# Reshaping a minibinder for ribosomal protein L17

A glycine sits partway along a helix of 50S ribosomal protein L17 from Hydrogenedentes bacterium, leaving a gap among the side chains. Leucines and an alanine lie nearby, and arginines and lysines surround them. This site was our target.

The target sequence: MKHRIKHRKLNRLVRERKALMKGLAIRLIEKGRVRTTVARAKELRKFVEPLVTRAKVDTVANRRLVASRLPHKPSVRKLFEDYGAKRFSDRPGGYLRVIKISGFRTGDAARMAEVRWSDRRPGASSRG

The starting binder, a helical protein of 89 residues: MEEEFSEEELEVYIDTFVLVAELVKDGDYELISDDLLEVARDFFEYMEENNNPELMEKIKRKAREEDGADEKEFKKLIKKFKEFVKELQ

Predicted starting complex, target first:
């Protein structure tokens, strides 16, 4: 395979993976859901859920930390103002669900999943 | 000085390209970070230089799986991405 992207080092792939993860996270936060492979969806959940937890405590330090991981001001604002402070303020975790999409058909392709936000507050006894 | 993409590298590049191309199609330009755009542009240049039908089928399949793009929508996706990158230069 011949092209200008030759000589890619492992460090560059790590950076490129991080860029993709941030892009998926931004889409999830701004659009409410995103579709990707099951493996990447699980990684996305691992990336975003700690940011929601940090967003529960709205301090300059926490905003800086989240913004360093997710350099997109509107998404950081949403995490703090909509998700951490309100939607998930009383929830210790499990902010995201990974829902496998029907049509699991892989000659060699990974199964697809949709990542979306959990319900605002679990109504344990009243909703089942 | 030519290296083959590992399966993992190719997966990241394809997924990044499809994500960015879909954001461009939707007009969501503010959701595209500079880092993400760089990866997608570099991979698009690779796609254009290599003209690899098997690679194009992989990319098309990913676009269909993630956003339901059929053949016509995929061709429009590529065209819009190309126009977008051209305007940045």

Every structure and outcome here came from computation, and experiments might show something different. Each variant was built on the running best and compared with it.

## E8->K, D15->E and L19->A

We began in the binder's first helix. E8 touched target L13 and formed a salt bridge with R17, D15 lay against target L20 and paired with R40, and L19 covered target G23, L24 and R27. With these substitutions, the modelled interaction became far weaker, and no reliable placement emerged. A reversed charge and a shortened leucine were both plausible causes.

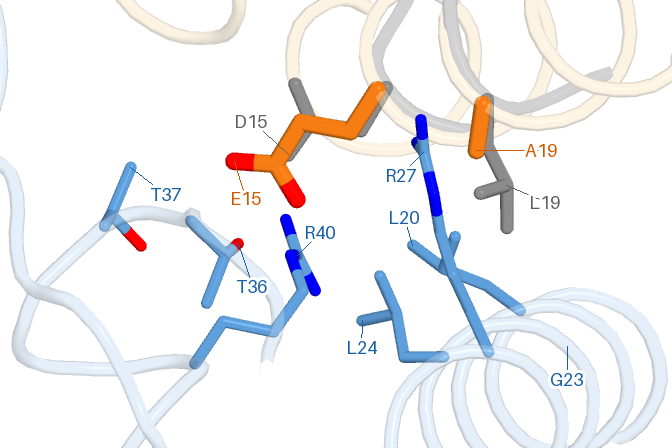
L19->A and D15->E, overlaid on the earlier pose near target L20, G23, L24, R27 and R40, with old side chains gray, new ones orange and target residues blue. Only one of the repeated predictions is pictured each time, with dashes for its possible hydrogen bonds; the text goes by what most predictions agree on, which may be fewer bonds.

## M1->E, E3->A and D28->Q

Binder M1 had no lasting contact, E3 grazed the target's N-terminus, and loop residue D28 paired with target K31. This variant greatly weakened the modelled interaction and left its position uncertain. Neutralizing D28 may have mattered, though it was never tested alone.

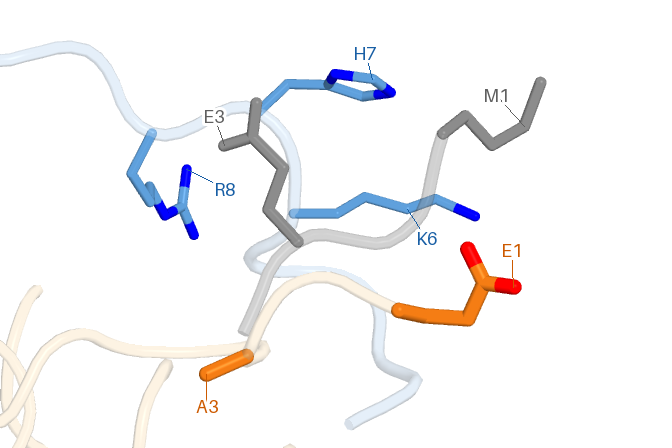
E3->A and M1->E, overlaid on the earlier pose beside target K6, H7 and R8.

## L31->N

In the same binder loop, L31 rested against target I26 and E30. Asparagine made the modelled interaction far weaker, with no dependable pose. A small polar amide probably could not replace the leucine's hydrophobic contact.

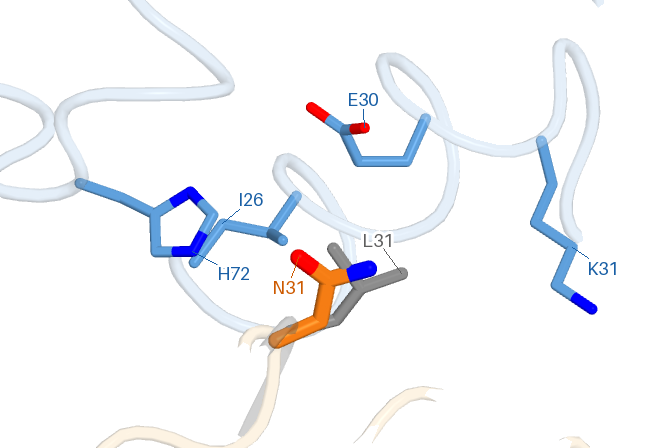
L31->N near target I26, E30, K31 and H72.

## E8->M

Next, binder E8, the partner of target L13 and R17, changed alone. The modelled interaction weakened. Methionine only brushed L13, the binder shifted, and its F5 left target I5. Losing the charge that paired with R17 was the likely cost.

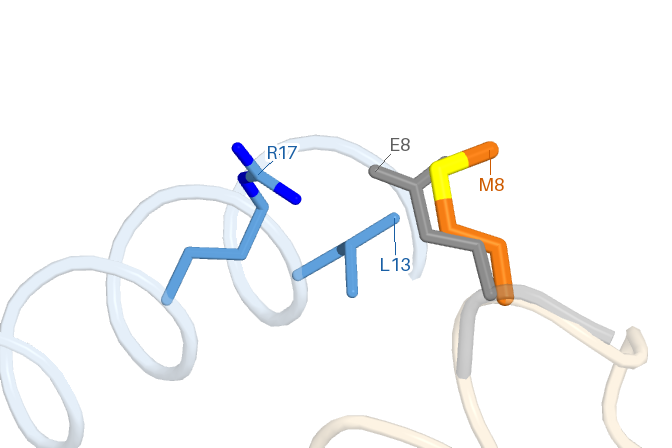
E8->M beside target L13 and R17.

## E9->L and E66->F

Binder E9 lay against target L13, while E66, in the third helix, skimmed target R35, T36 and M112. The modelled interaction stayed about the same, so the starting design remained the running best. Leucine kept the L13 contact, and phenylalanine settled against T36 and M112. In the shifted pose, however, binder L36 left target A19 and binder D42 lost target R12, perhaps cancelling the gains.

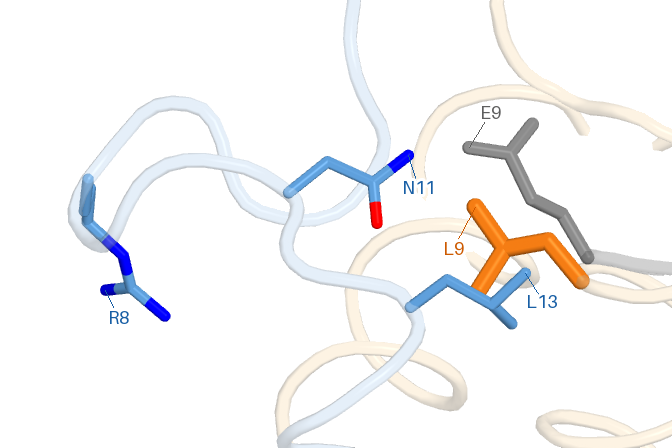
E9->L with target R8, N11 and L13.

## M1->L, E9->Q and D15->N

These substitutions replaced the binder's free M1, the E9 beside target L13, and the D15 that met target L20 and R40. A far weaker modelled interaction followed, without a trustworthy pose. Removing the acid opposite R40 was a reasonable suspect, but the effects could not be separated.

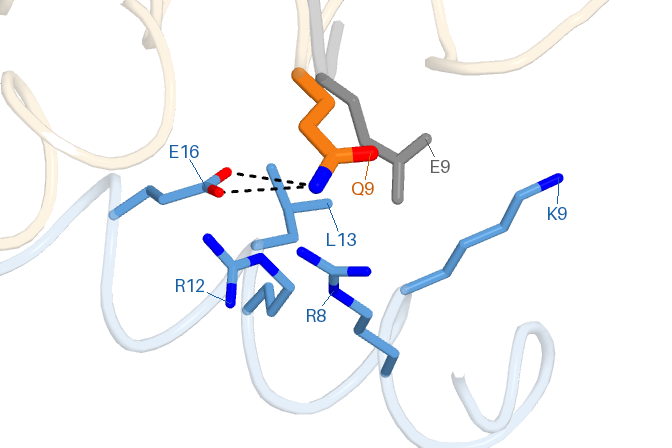
E9->Q among target K9, R12, L13 and E16.

## E9->F and E65->D

Binder E9 touched target L13, and binder E65 touched target M112. Changing both weakened the modelled interaction. Those contacts survived, but the aspartate sat near target D108, where like charges may have repelled. The pose also moved, separating binder F5 from target I5 and binder D42 from target R12.

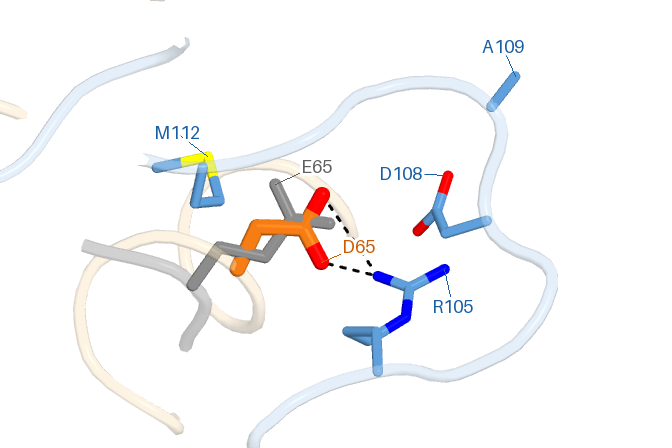
E65->D near target R105, D108 and M112.

## L23->V, E49->K and E66->I

All these binder positions were marginal: L23 grazed target R27, E49 target H3, and E66 target R35, T36 and M112. The modelled interaction hardly changed, and the variant was set aside. Valine leaned on R27, lysine found no stable partner, and isoleucine met M112 while its backbone hydrogen-bonded to R35. Losses in the shifted pose, including binder E11's salt bridge to target R40, may have offset these additions.

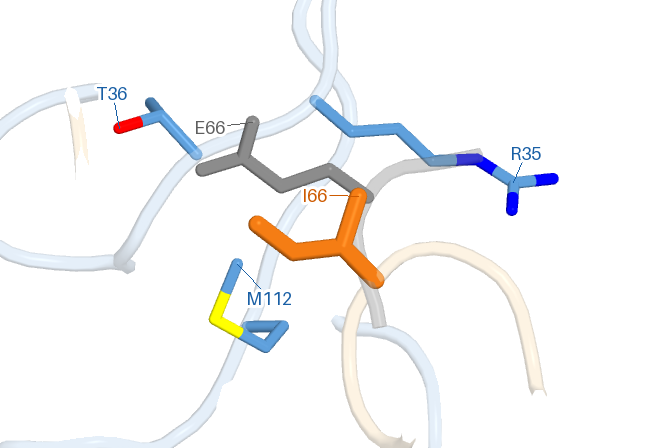
E66->I beside target R35, T36 and M112.

## E22->D and K62->R

Binder E22, in the first helix, paired with target R27, and K62, in the third, only just reached target T37. The modelled interaction grew stronger, and this became the running best. The shorter acid kept its salt bridge and arginine lay against target M112, although binder E11 lost its pairing with target R40. Either a better-fitting acid or the arginine's added surface could have helped.

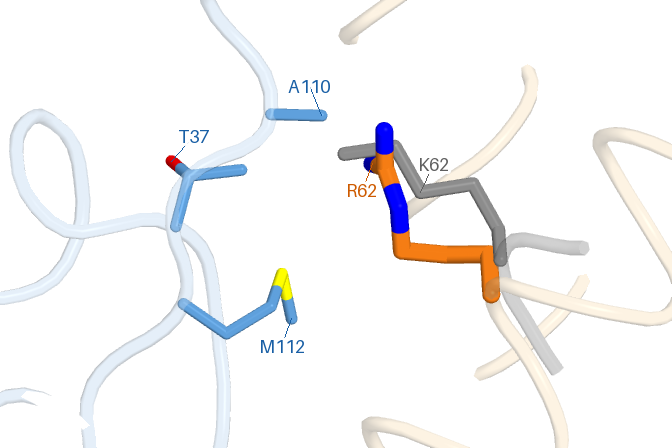
K62->R with target T37, A110 and M112.

## E8->Y

In the new running best, binder E8 still paired with target R17. Tyrosine gave a weaker modelled interaction. It touched target L13 and R17 and even hydrogen-bonded to the arginine, while binder E66 left target M112. As with methionine, a neutral side chain apparently could not make up for the salt bridge.

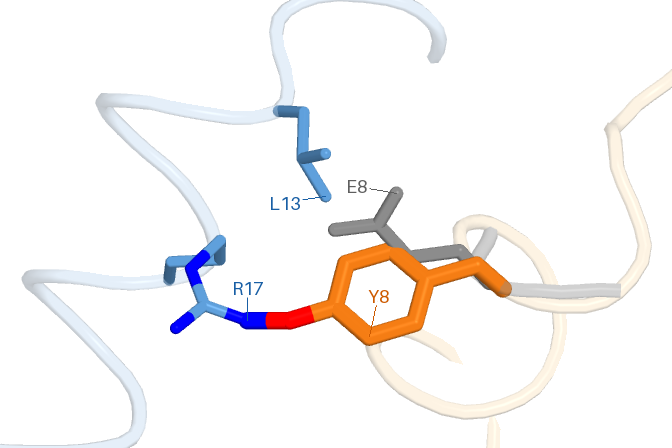
E8->Y against target L13 and R17.

## E30->L and R62->E

The binder's loop residue E30 now skimmed target H72, and R62 rested on target M112. Here the modelled interaction was much weaker. The leucine's backbone hydrogen-bonded to H72, but glutamate at 62 had no persistent contact, and binder V12 left target L13. Giving up M112 may have contributed, though both substitutions remained suspects.

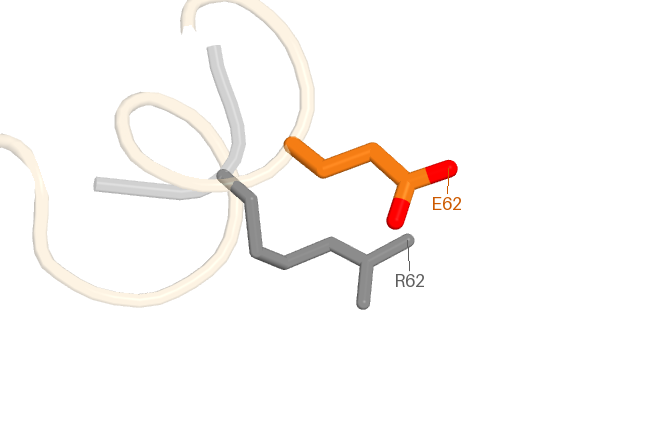
R62->E, with the old binder overlaid on the new pose and no target residue near enough to draw.

## L77->M

L77, in the binder's fourth helix, had no regular contact with the target. With methionine there, the modelled interaction strengthened, and the substitution was carried forward. The new side chain also stayed clear of the target, so the contacts offered no explanation.

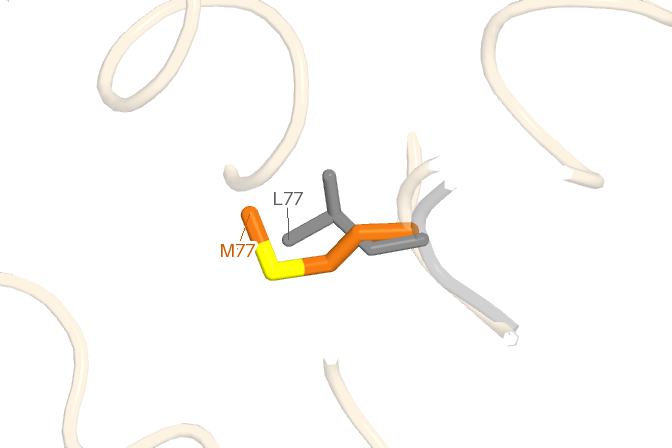
L77->M, with no target residue close enough to show.

## L36->K

From the binder's second helix, L36 rested on target A19. Lysine weakened the modelled interaction greatly, leaving no credible docking position. It probably did poorly by bringing a positive charge to a nonpolar spot close to target lysines.

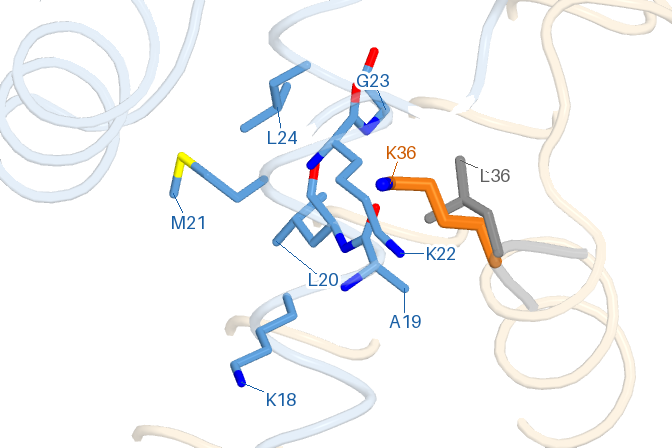
L36->K, overlaid on the earlier pose near target K18, A19, K22 and G23.

## D22->M

Binder D22 held a salt bridge to target R27. On replacing it, the modelled interaction became far weaker. Methionine lay against R27, binder D26 took up pairing with that arginine, and binder D42 paired with target R12. Even so, position 22 appeared to need an acid of its own.

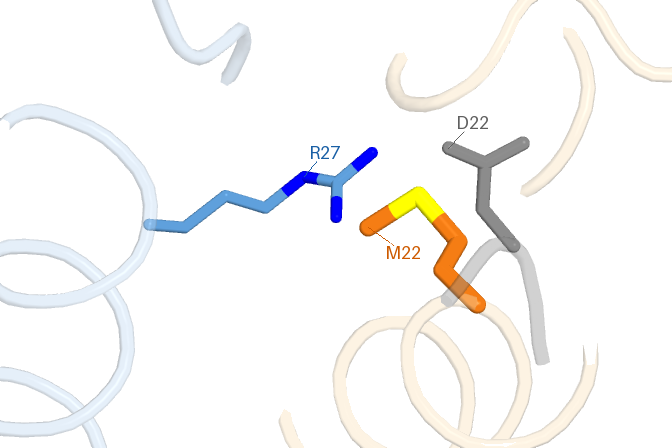
D22->M beside target R27.

## E9->Q

Binder E9 now paired with target K9 as well as touching L13. Glutamine left the modelled interaction essentially unchanged and was not kept. The L13 contact remained, and binder D42 gained a salt bridge to target R12 as the one to K9 disappeared. This charge seemed dispensable, pointing suspicion in the earlier E9->Q variant toward its other substitutions.

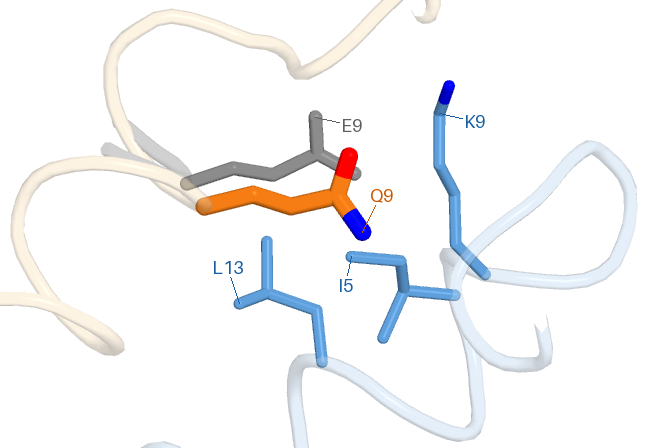
E9->Q with target I5, K9 and L13.

## E11->Q

Binder E11 was only lightly in touch with target R40. The modelled interaction got weaker with glutamine, which brushed R40 just as lightly. The contacts did not explain this, though a loss of longer-range electrostatic attraction might.

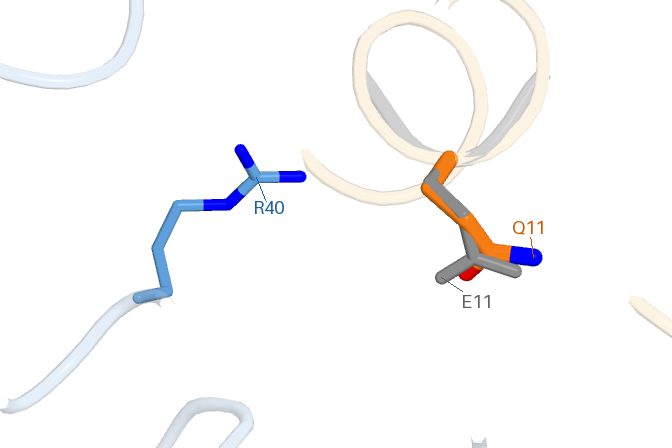
E11->Q near target R40.

## Y13->K, D15->E and V85->I

Binder Y13 touched and hydrogen-bonded to target E16, D15 met target L20 and R40, and V85 lay away from the interface. Together the substitutions strengthened the modelled interaction, giving a new running best.

Lysine formed a salt bridge with target E16 despite the nearby positive charge of R12. The longer acid kept L20 and R40 and added a hydrogen bond to target T36, while isoleucine stayed out of contact. Binder E11 regained target R40, and binder E66 left T36 and M112. Better polar pairing was a plausible reason, but no substitution earned individual credit. D15->E had also been in the first variant, whose trouble thus more likely came from E8->K or L19->A.

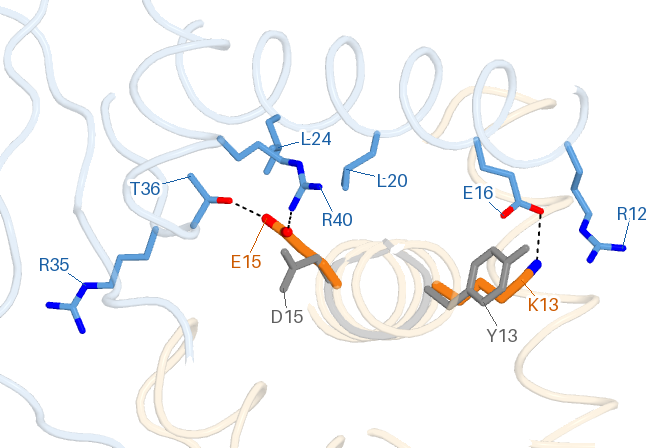
D15->E and Y13->K with target R12, E16, L20, T36 and R40.

## E9->I, L19->I and L36->M

Binder E9 touched target L13, L19 covered target G23, L24 and R27, and L36 sat on target A19. The result was a far weaker modelled interaction. Both isoleucines kept those partners, but methionine moved to target G23 and I26, and binder E11 lost target R40. Altered packing around the glycine, or the lower helix propensity of isoleucine, may have outweighed new contacts elsewhere.

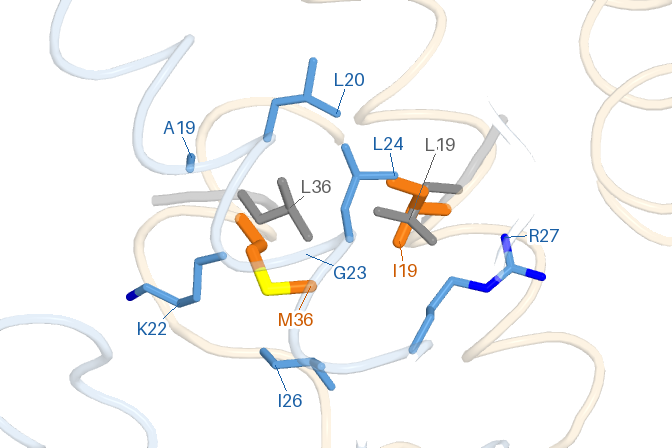
L19->I and L36->M around target A19, G23, L24, I26 and R27.

## E38->R

In the binder's second helix, E38 paired with target R15. Reversing its charge made little difference to the modelled interaction, and glutamate was retained. Arginine found no lasting partner, and binder D35 lost target A19 and K22, while binder E15 gained packing against target R40. The R15 salt bridge apparently contributed little.

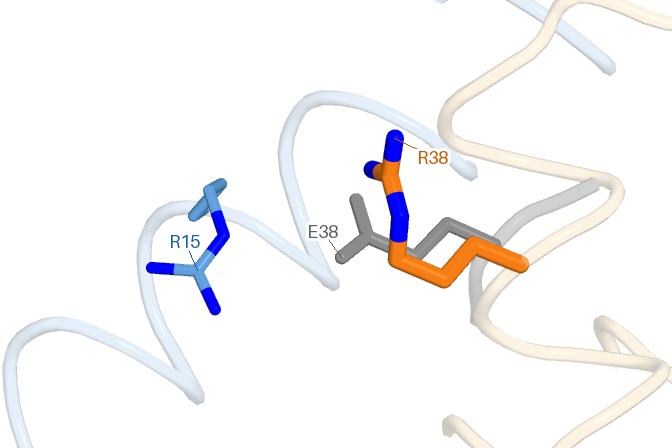
E38->R beside target R15.

## What the target wants

The best design carried Y13->K, D15->E, E22->D, K62->R, L77->M and V85->I. Its modelled interaction was far stronger than the start's, and its interface was predicted with confidence.

The final sequence: MEEEFSEEELEVKIETFVLVADLVKDGDYELISDDLLEVARDFFEYMEENNNPELMEKIKRRAREEDGADEKEFKKMIKKFKEFIKELQ

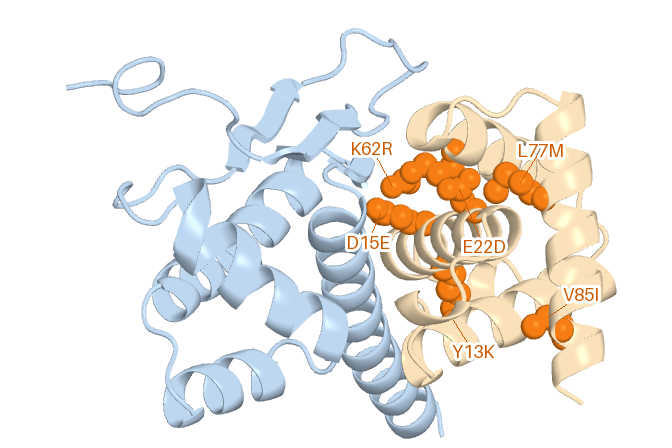
The final complex, with the target pale blue, the binder pale orange and side chains changed from the start as orange spheres.

The predictions favored a nonpolar centre made of binder leucines: L19 over target G23 and L24, L31 against target I26, and L36 on target A19. The evidence was clearest at 31 and 36, since L19 changed only alongside other positions.

Around that centre, they favored binder acids facing target arginines: E8 toward R17, D22 toward R27, and E11 and E15 toward R40. Binder D28 opposite target K31, K13 opposite target E16, and R62 on target M112 also belonged to the favored design, though none was tested alone. Binder positions 9 and 38 were more forgiving.

The changes to avoid, by these predictions, were polar or charged replacements for the central leucines and neutral replacements for the acids at binder positions 8, 11 and 22, even when the new side chain added packing.